# A nanobody on the sheet of a ferredoxin

The surface covered by this nanobody was mostly beta strand, with exposed aromatic and aliphatic side chains bordered by loops and a short, charged stretch of helix. It belonged to a 2Fe-2S ferredoxin from Rhodospirillaceae. All structures and binding changes described here came from computational prediction, and none was measured at the bench.

Target sequence: MPKIIFYKEQGMRTEIEVQPGQTLLEVAREHDIDIEGTCEGNLACATCHLIIDKDWSSKIPQATEDERDMLDLVNGLTVNSRLGCQIKVTDDLNGLIVFVPVAC

Starting nanobody: EVQLVESGGGLVQTGGSLRLSCTASGSISDFVLMGWYRQVPGTQYELVAGIISYGGPVYEDSVKGRFTISRDNAKNTLYLQMNSLKPEDTGMYYCAGDLRENLKESWGQGTQVTVSS

In silico complex, binder last:
């Protein structure tokens, strides 16, 4: 099973083995990682903001125009920012490093 | 393998200051997270202050406003400036970090900080 590594703001590292096909938002919610997501994976809000490690950003599919439009609403946007509801875990993402920004 | 060596610990009175240094044998930019940990009773280590690769420094709530983490990439050295020290800051402080390549943790040997009342 692919392993996803979450780094929280206080430097806490959590390693989670994930079934392929889940989104990063779903994974975070199942494991009580602090993402204030009220969206259901339909791009209705920007509360599932995550930051992808710079070495991993080129290895995941690029954000769609709709995702980029929603990201414009995010406080603390970076060049590696993504919405967790838009990234599905695959076997290719084993070892993916993700940073959890501070909730507003 | 990167080695980390701490220095700067010692005995200081309440309200005093210390500056901890951590020198790496390799590039400190190769770490996802690099920072200072202190030992919580038992086996758990707690991050006091760190630098995460995507952004600026992070701090434990109890040290915010008193401690400042910084780095000098040219010297491969991480610093912790500790001001307004309290007796509860007493402990063994370790420089540690996660290497980006394999996420292997690298730890120093620790430096003792003792704050007297």
């Amino acid at each position: 099973m692919p392993k996803i590594i979450f780094y929280k703001e206080q430097g806490m590292r959590t390693e989670i083995e994930v079934q392929p096909g889940q989104t990063l938002l779903e994974v975070a919610r199942e494991h009580d990682i602090d993402i204030e997501g009220t969206c259901e994976g339909n791009l209705a809000c920007a509360t599932c903001h995550l930051i992808i490690d710079k070495d991993w950003s080129s290895k995941i599919p690029q954000a769609t125009e709709d995702e980029r439009d929603m990201l414009d609403l995010v406080n603390g946007l970076t060049v590696n920012s993504r919405l967790g509801c838009q990234i599905k875990v695959t076997d290719d993402l084993n070892g993916l490093i993700v940073f959890v920004p501070v909730a507003c | 393998e990167v080695q980390l060596v701490e220095s700067g610990g010692g005995l200081v009175q309440t309200g005093g200051s210390l500056r901890l240094s951590c020198t790496a044998s390799g590039s400190i930019s190769d770490f996802v997270l690099m920072g200072w940990y202190r030992q919580v009773p038992g086996t758990q280590y707690e991050l006091v202050a760190g630098i995460i690769s995507y952004g600026g420094p992070v701090y434990e709530d109890s040290v915010k406003g008193r401690f400042t983490i910084s780095r000098d990439n040219a010297k491969n050295t991480l610093y912790l400036q500790m001001n307004s020290l309290k007796p509860e800051d007493t402990g063994m402080y370790y420089c540690a970090g996660d290497l980006r390549e394999n996420l292997k943790e690298s730890w120093g040997q620790g430096t003792q900080v003792t704050v007297s009342s």

Numbering runs sequentially along each chain, without an antibody scheme. Each round mutated the parent, meaning the best nanobody so far. Residues are the nanobody's unless assigned to the target.

## CDR1 and CDR2 on the sheet, CDR3 alongside

In round 1, V32F/I52L was predicted to be damaging. In the parent, Val32 of CDR1 lay against target Tyr7, Ile97 and Phe99, while Ile52 of CDR2 touched that same phenylalanine. The variant could not be placed reliably. A phenyl ring at position 32 may have been too bulky for the space.

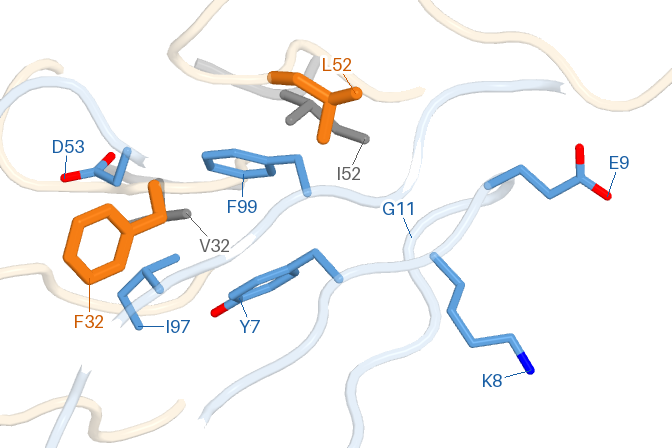
V32F/I52L near target Tyr7, Ile97 and Phe99, with old side chains in gray, new ones in orange and target residues in blue. The close-ups each come from a single predicted structure, whose polar contacts are dashed; only those that persist from model to model count as bonds in the text.

Round 2, I52N/L103T, was predicted to be tolerated, and with no advantage the parent stayed. Asn52 still met target Phe99. In CDR3, Thr103 kept leucine's contacts with target Ile5 and Ile97 and its backbone hydrogen bond to target Arg13, adding another bond to that arginine. The extra bond may have offset the smaller hydrophobic surface.

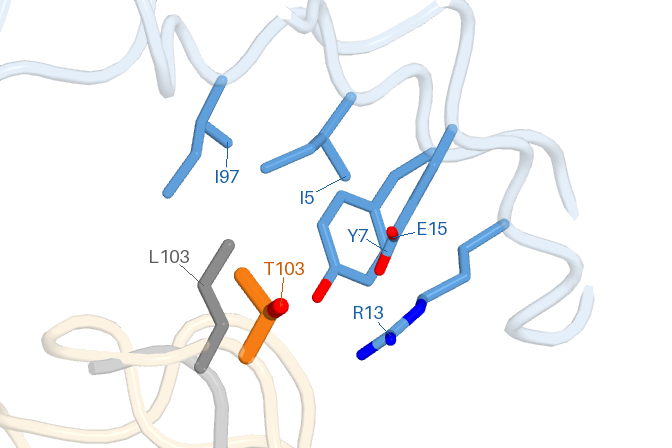
L103T beside target Ile5, Arg13 and Ile97.

V32P/D98W scored below the parent in round 3. Asp98 of CDR3 had formed a hydrogen bond with target Tyr7 and a salt bridge with target Arg13. Tryptophan cannot supply that charge, and proline constrains the backbone. Either could have mattered, but no dependable complex emerged.

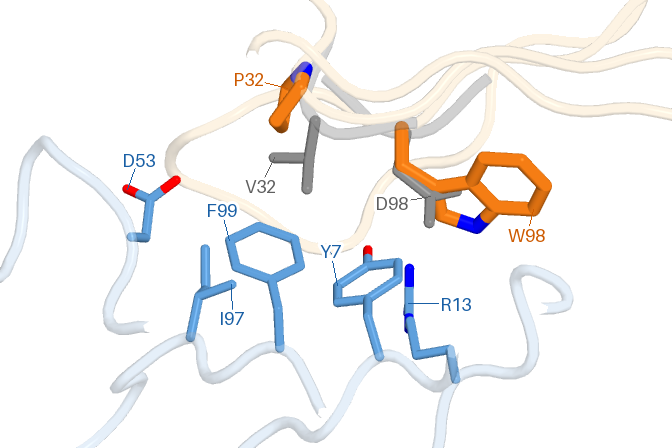
V32P/D98W laid onto the parent's pose, near target Tyr7, Arg13 and Phe99.

## Along CDR2 and CDR3

Round 4 tried S53E/Y54L/L103A, a predicted loss that left the binding geometry uncertain. Tyr54 had rested on target Ile51 and Phe99, and both it and Leu103 became smaller. Ser53 had only grazed target Asp53 and Phe99, so a glutamate there may also have been repelled by the aspartate.

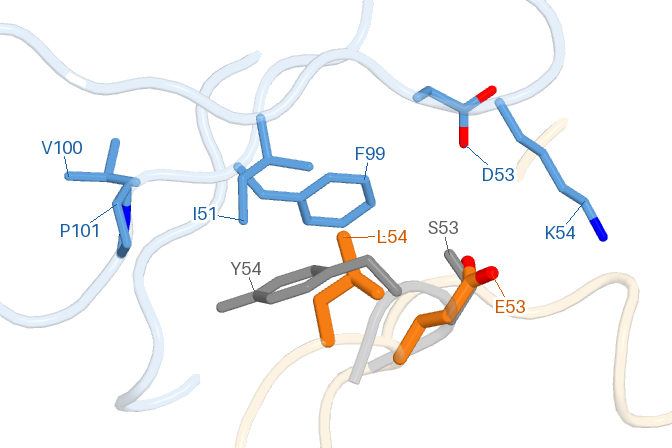
S53E/Y54L near target Ile51, Asp53 and Phe99.

In round 5, I52P/Y54F was predicted to be damaging. Both original residues had touched target Phe99. Phenylalanine kept the ring at 54 but dropped the hydroxyl, while proline may have distorted CDR2. Without a trustworthy pose, neither explanation could be checked.

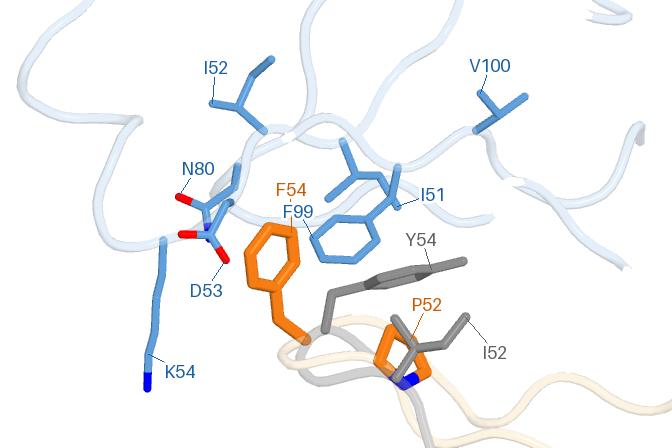
I52P/Y54F around target Ile51, Asp53 and Phe99.

V58I/D98N brought a predicted loss in round 6. Val58 of CDR2 had merely brushed target Gln10, whereas Asp98 had paired with target Arg13. Asparagine has nearly the shape of aspartate without the charge, making the salt bridge a plausible casualty, although the variant's placement was unresolved.

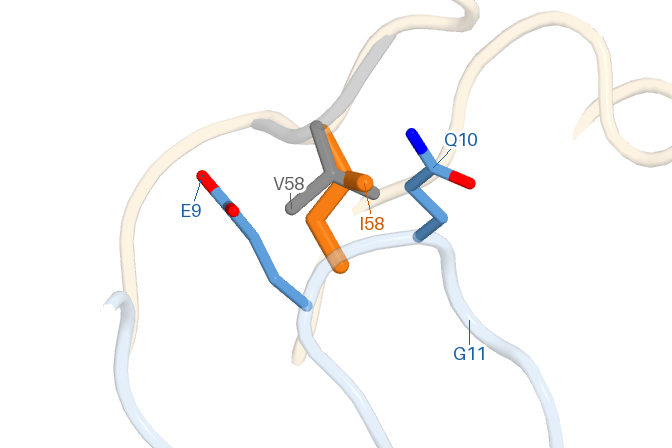
V58I overlaid on the parent's pose, beside target Glu9, Gln10 and Gly11.

Round 7, I52T/Y54H/L99T, scored below the parent. Leu99 had made no lasting target contact, but the other mutations put smaller, more polar side chains where Ile52 and Tyr54 had covered target Phe99. Poorer packing was one possible cause, though the new contacts were too uncertain to read.

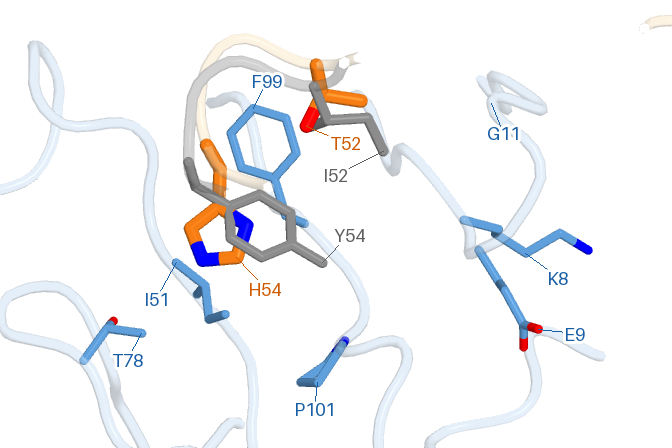
I52T/Y54H near target Ile51 and Phe99.

Y54K/L103I/E105R was predicted to be damaging in round 8 and gave no convincing complex. Lysine removed the ring from target Ile51 and Phe99, and isoleucine changed the branching beside target Ile5 and Ile97. Glu105 had skimmed target Arg13, so an arginine there risked charge repulsion.

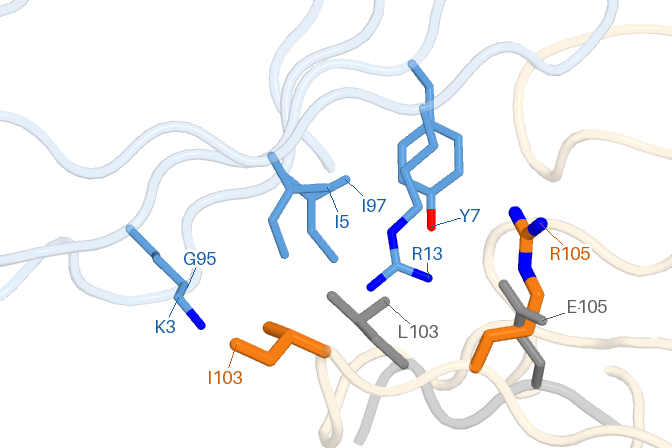
L103I/E105R near target Ile5, Arg13 and Ile97.

## Around target Tyr7 and Phe99

Round 9 paired V32S/I52L for a predicted gain, and this became the parent. Ser32 gave up valine's contacts with target Ile97 and Phe99, but stayed against target Tyr7 and hydrogen-bonded to it. Leu52 reached target Tyr7 as well as Phe99. Round 1 had also carried I52L, so serine was favored over phenylalanine at 32 in this setting, perhaps because it fitted more easily.

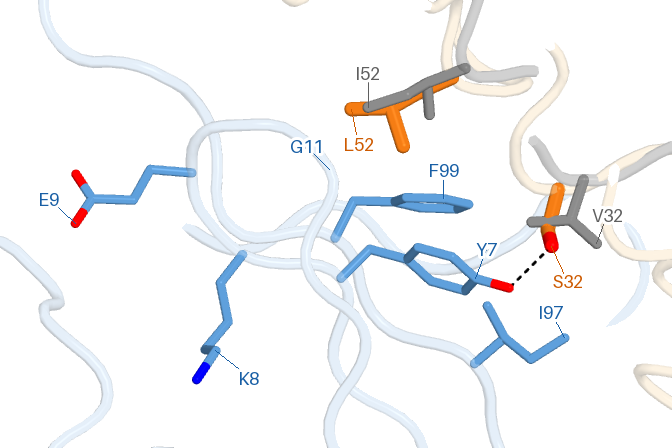
V32S/I52L beside target Tyr7, Ile97 and Phe99.

In round 10, S29P/S32L/Y54R scored far below the new parent. Ser29 of CDR1 had made only glancing contact with target Lys54. Leucine removed the hydroxyl that bonded to target Tyr7, and arginine replaced the aromatic ring at 54 with a flexible, charged chain. No reliable arrangement was found to show which mattered most.

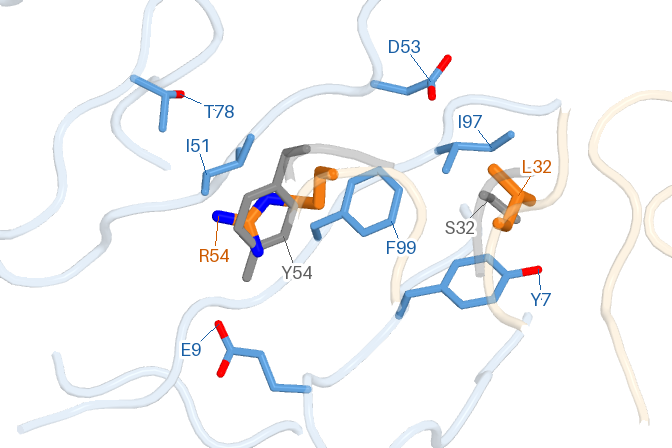
S32L/Y54R near target Tyr7, Ile51 and Phe99.

S32L/G55L/V58T was predicted to be advantageous in round 11 and was carried forward. Leu32 traded serine's hydrogen bond for packing across target Tyr7, Ile97 and Phe99. Where Gly55 had offered no stable contact, leucine reached target Phe99, Val100 and Pro101. Thr58 stayed against target Gln10 and added a hydrogen bond to its backbone.

Elsewhere, framework Leu47 met target Gln10, Ser53 settled against target Phe99, and Tyr54 bonded to target Asp53. No single mutation could take the credit, but Leu32 was evidently compatible with a gain, which cast suspicion on its companions in round 10.

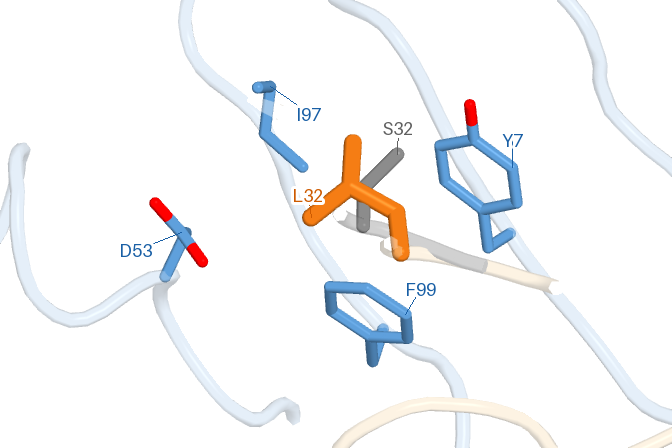
S32L among target Tyr7, Ile97 and Phe99.

Round 12, L32P/L52A/L103T, produced a large predicted loss. Pro32 and Thr103 both lost target Ile97, and Ala52 no longer reached target Tyr7. Thr103 hydrogen-bonded to target Arg13, but the earlier backbone bond disappeared. Tyr54 also exchanged its bonds to target Asp53 and Lys54 for one to target Asn80. Shrinking these leucines together probably undermined the hydrophobic center, even though L103T had been tolerated in round 2's combination.

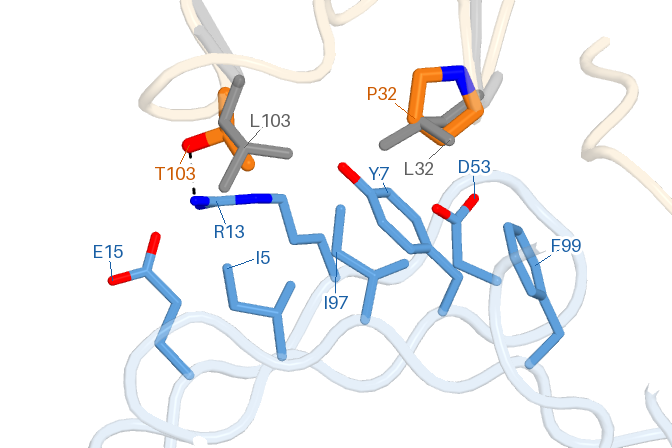
L32P/L103T near target Ile5, Tyr7, Arg13 and Ile97.

In round 13, S53A/E105T scored above the parent and replaced it. Ala53 touched target Phe99 just as serine had. Thr105 brushed target Arg13, where glutamate had held no steady contact in this parent. Alanine may have suited the aromatic neighbor better, but the contacts did not clearly explain the gain.

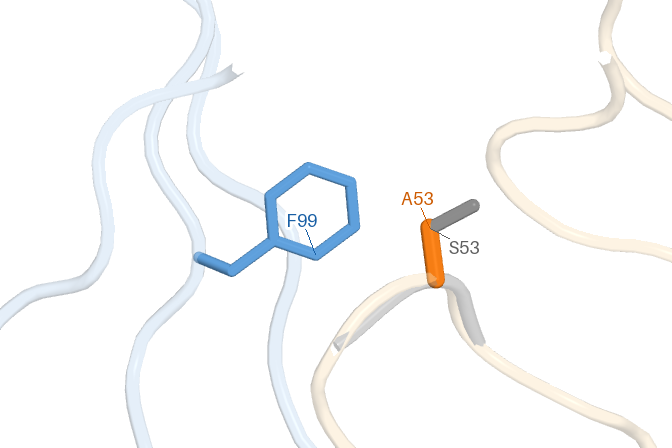
S53A beside target Phe99.

## The rim around target Asp53

R100Q/L103Y was a predicted loss in round 14. Arg100 of CDR3 had formed a salt bridge with target Asp53, despite lying near the positive target Lys54. Glutamine made a neutral hydrogen bond instead. Tyr103 kept leucine's contacts and added a bond to the backbone of target Gly95, while Asp98 lost its packing against target Tyr7. The additions apparently did not repay what was given up.

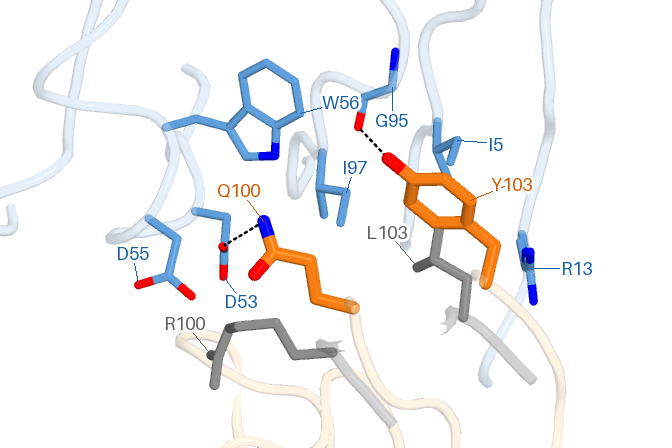
R100Q/L103Y near target Asp53, Asp55, Gly95 and Ile97.

Round 15, Y54Q/Y59K, was predicted to be severely damaging. Tyr54 had combined packing on target Ile51, Asp53 and Phe99 with hydrogen bonds to target Asp53 and the backbone of target Lys54. Glutamine bonded to the target backbone but lost the isoleucine contact and the aspartate bond. Neighboring Ala53 and Leu55 shed packing, and Lys59 lacked Tyr59's backbone bond to target Gln10. This suggested a loosening along much of CDR2.

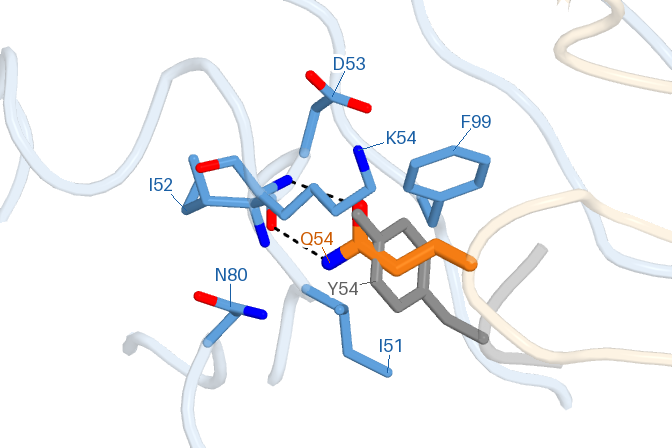
Y54Q among target Ile51, Asp53, Lys54 and Phe99.

L33N/Y54M scored far below the parent in round 16. Leu33 of CDR1 had lain against target Tyr7 and Gly11, whereas asparagine only bonded to the glycine's backbone. Met54 still reached target Ile51 and Phe99 but made none of tyrosine's hydrogen bonds. Leu32, Ala53 and Leu55 each lost packing, and a salt bridge gained between Arg100 and target Asp55 seemingly could not compensate.

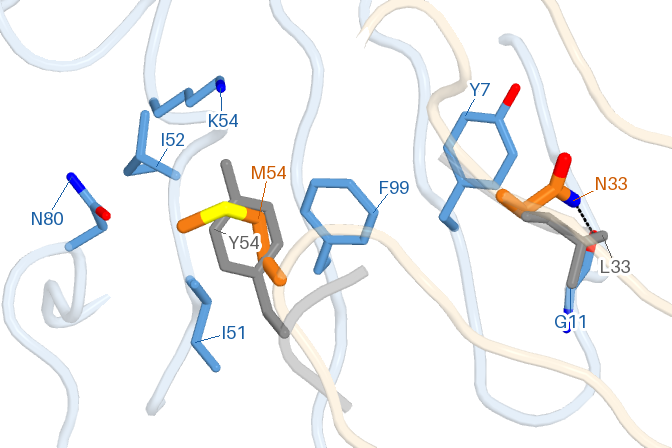
L33N/Y54M near target Tyr7, Gly11, Ile51 and Phe99.

## CDR1 and its surroundings

In round 17, L32V/T58V gave a predicted loss. Both positions returned to their starting residues. Val32 kept target Tyr7 and Phe99 but fell short of Ile97, and Val58 touched target Gln10 without bonding to its backbone. Leu55 also lost target Val100. Leucine's reach, threonine's hydroxyl or both probably mattered in this parent.

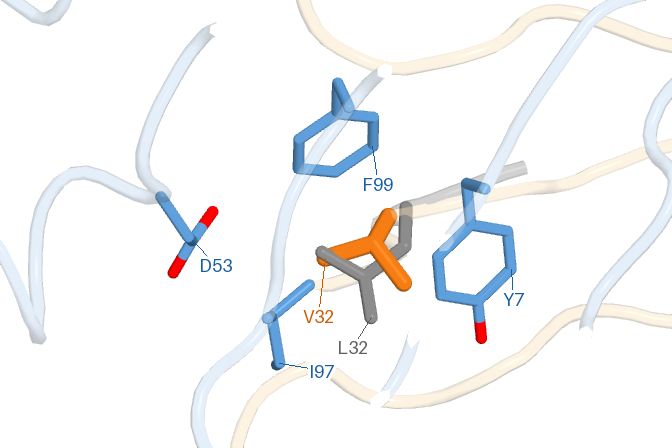
L32V beside target Tyr7, Ile97 and Phe99.

Round 18, I28L/M34I/E101R, was predicted to be advantageous and was kept. Positions 28 and 34 in CDR1 and 101 in CDR3 had no persistent target contact before or after, so contacts did not explain the result. An indirect effect on loop shape or overall charge was possible.

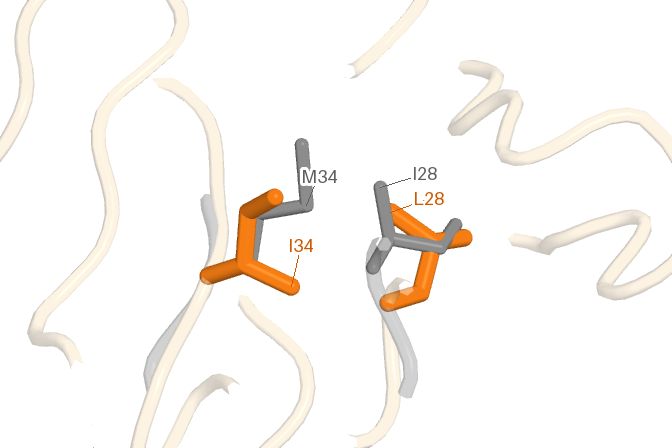
I28L/M34I, with no target residue close enough to be drawn.

## What this surface wants from a binder

The round 18 design was the best overall and scored far above the start, with a confidently predicted interface. It carried I28L/V32L/M34I/I52L/S53A/G55L/V58T/E101R/E105T.

Final nanobody: EVQLVESGGGLVQTGGSLRLSCTASGSLSDFLLIGWYRQVPGTQYELVAGILAYLGPTYEDSVKGRFTISRDNAKNTLYLQMNSLKPEDTGMYYCAGDLRRNLKTSWGQGTQVTVSS

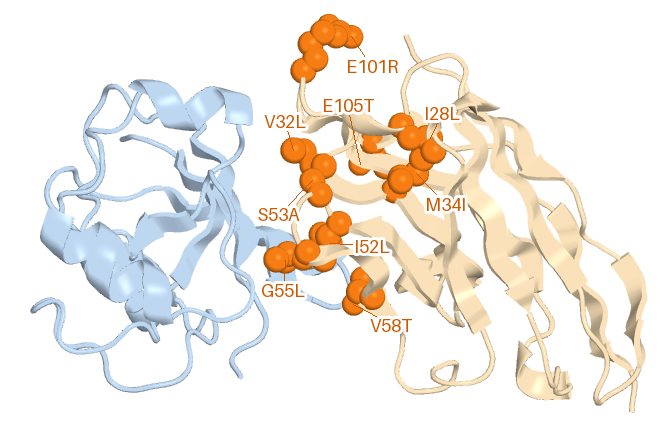
The final complex, with the target in pale blue, the nanobody in pale orange and side chains that differ from the start as orange spheres.

The predictions favored broad aliphatic cover of the sheet: leucines at 32, 33 and 52 around target Tyr7 and Phe99, Leu55 extending to target Val100 and Pro101, and Leu103 over target Ile5 and Ile97. A small residue fitted at 53. At 54 they favored tyrosine, which could both pack and hydrogen-bond. Every variant that replaced it scored lower, though always with other mutations present.

Around that center, they favored matched polar partners: Asp98 for target Tyr7 and Arg13, Arg100 for target Asp53, and hydrogen bonds from Thr58, the Tyr59 backbone and framework Asp61 to target Gln10.

They disfavored phenylalanine at 32, along with combinations that put proline into CDR1 or CDR2, removed the charge at 98 or 100, or shortened several central leucines at once. Because mutations came in groups, most of these preferences remained inferences about combinations.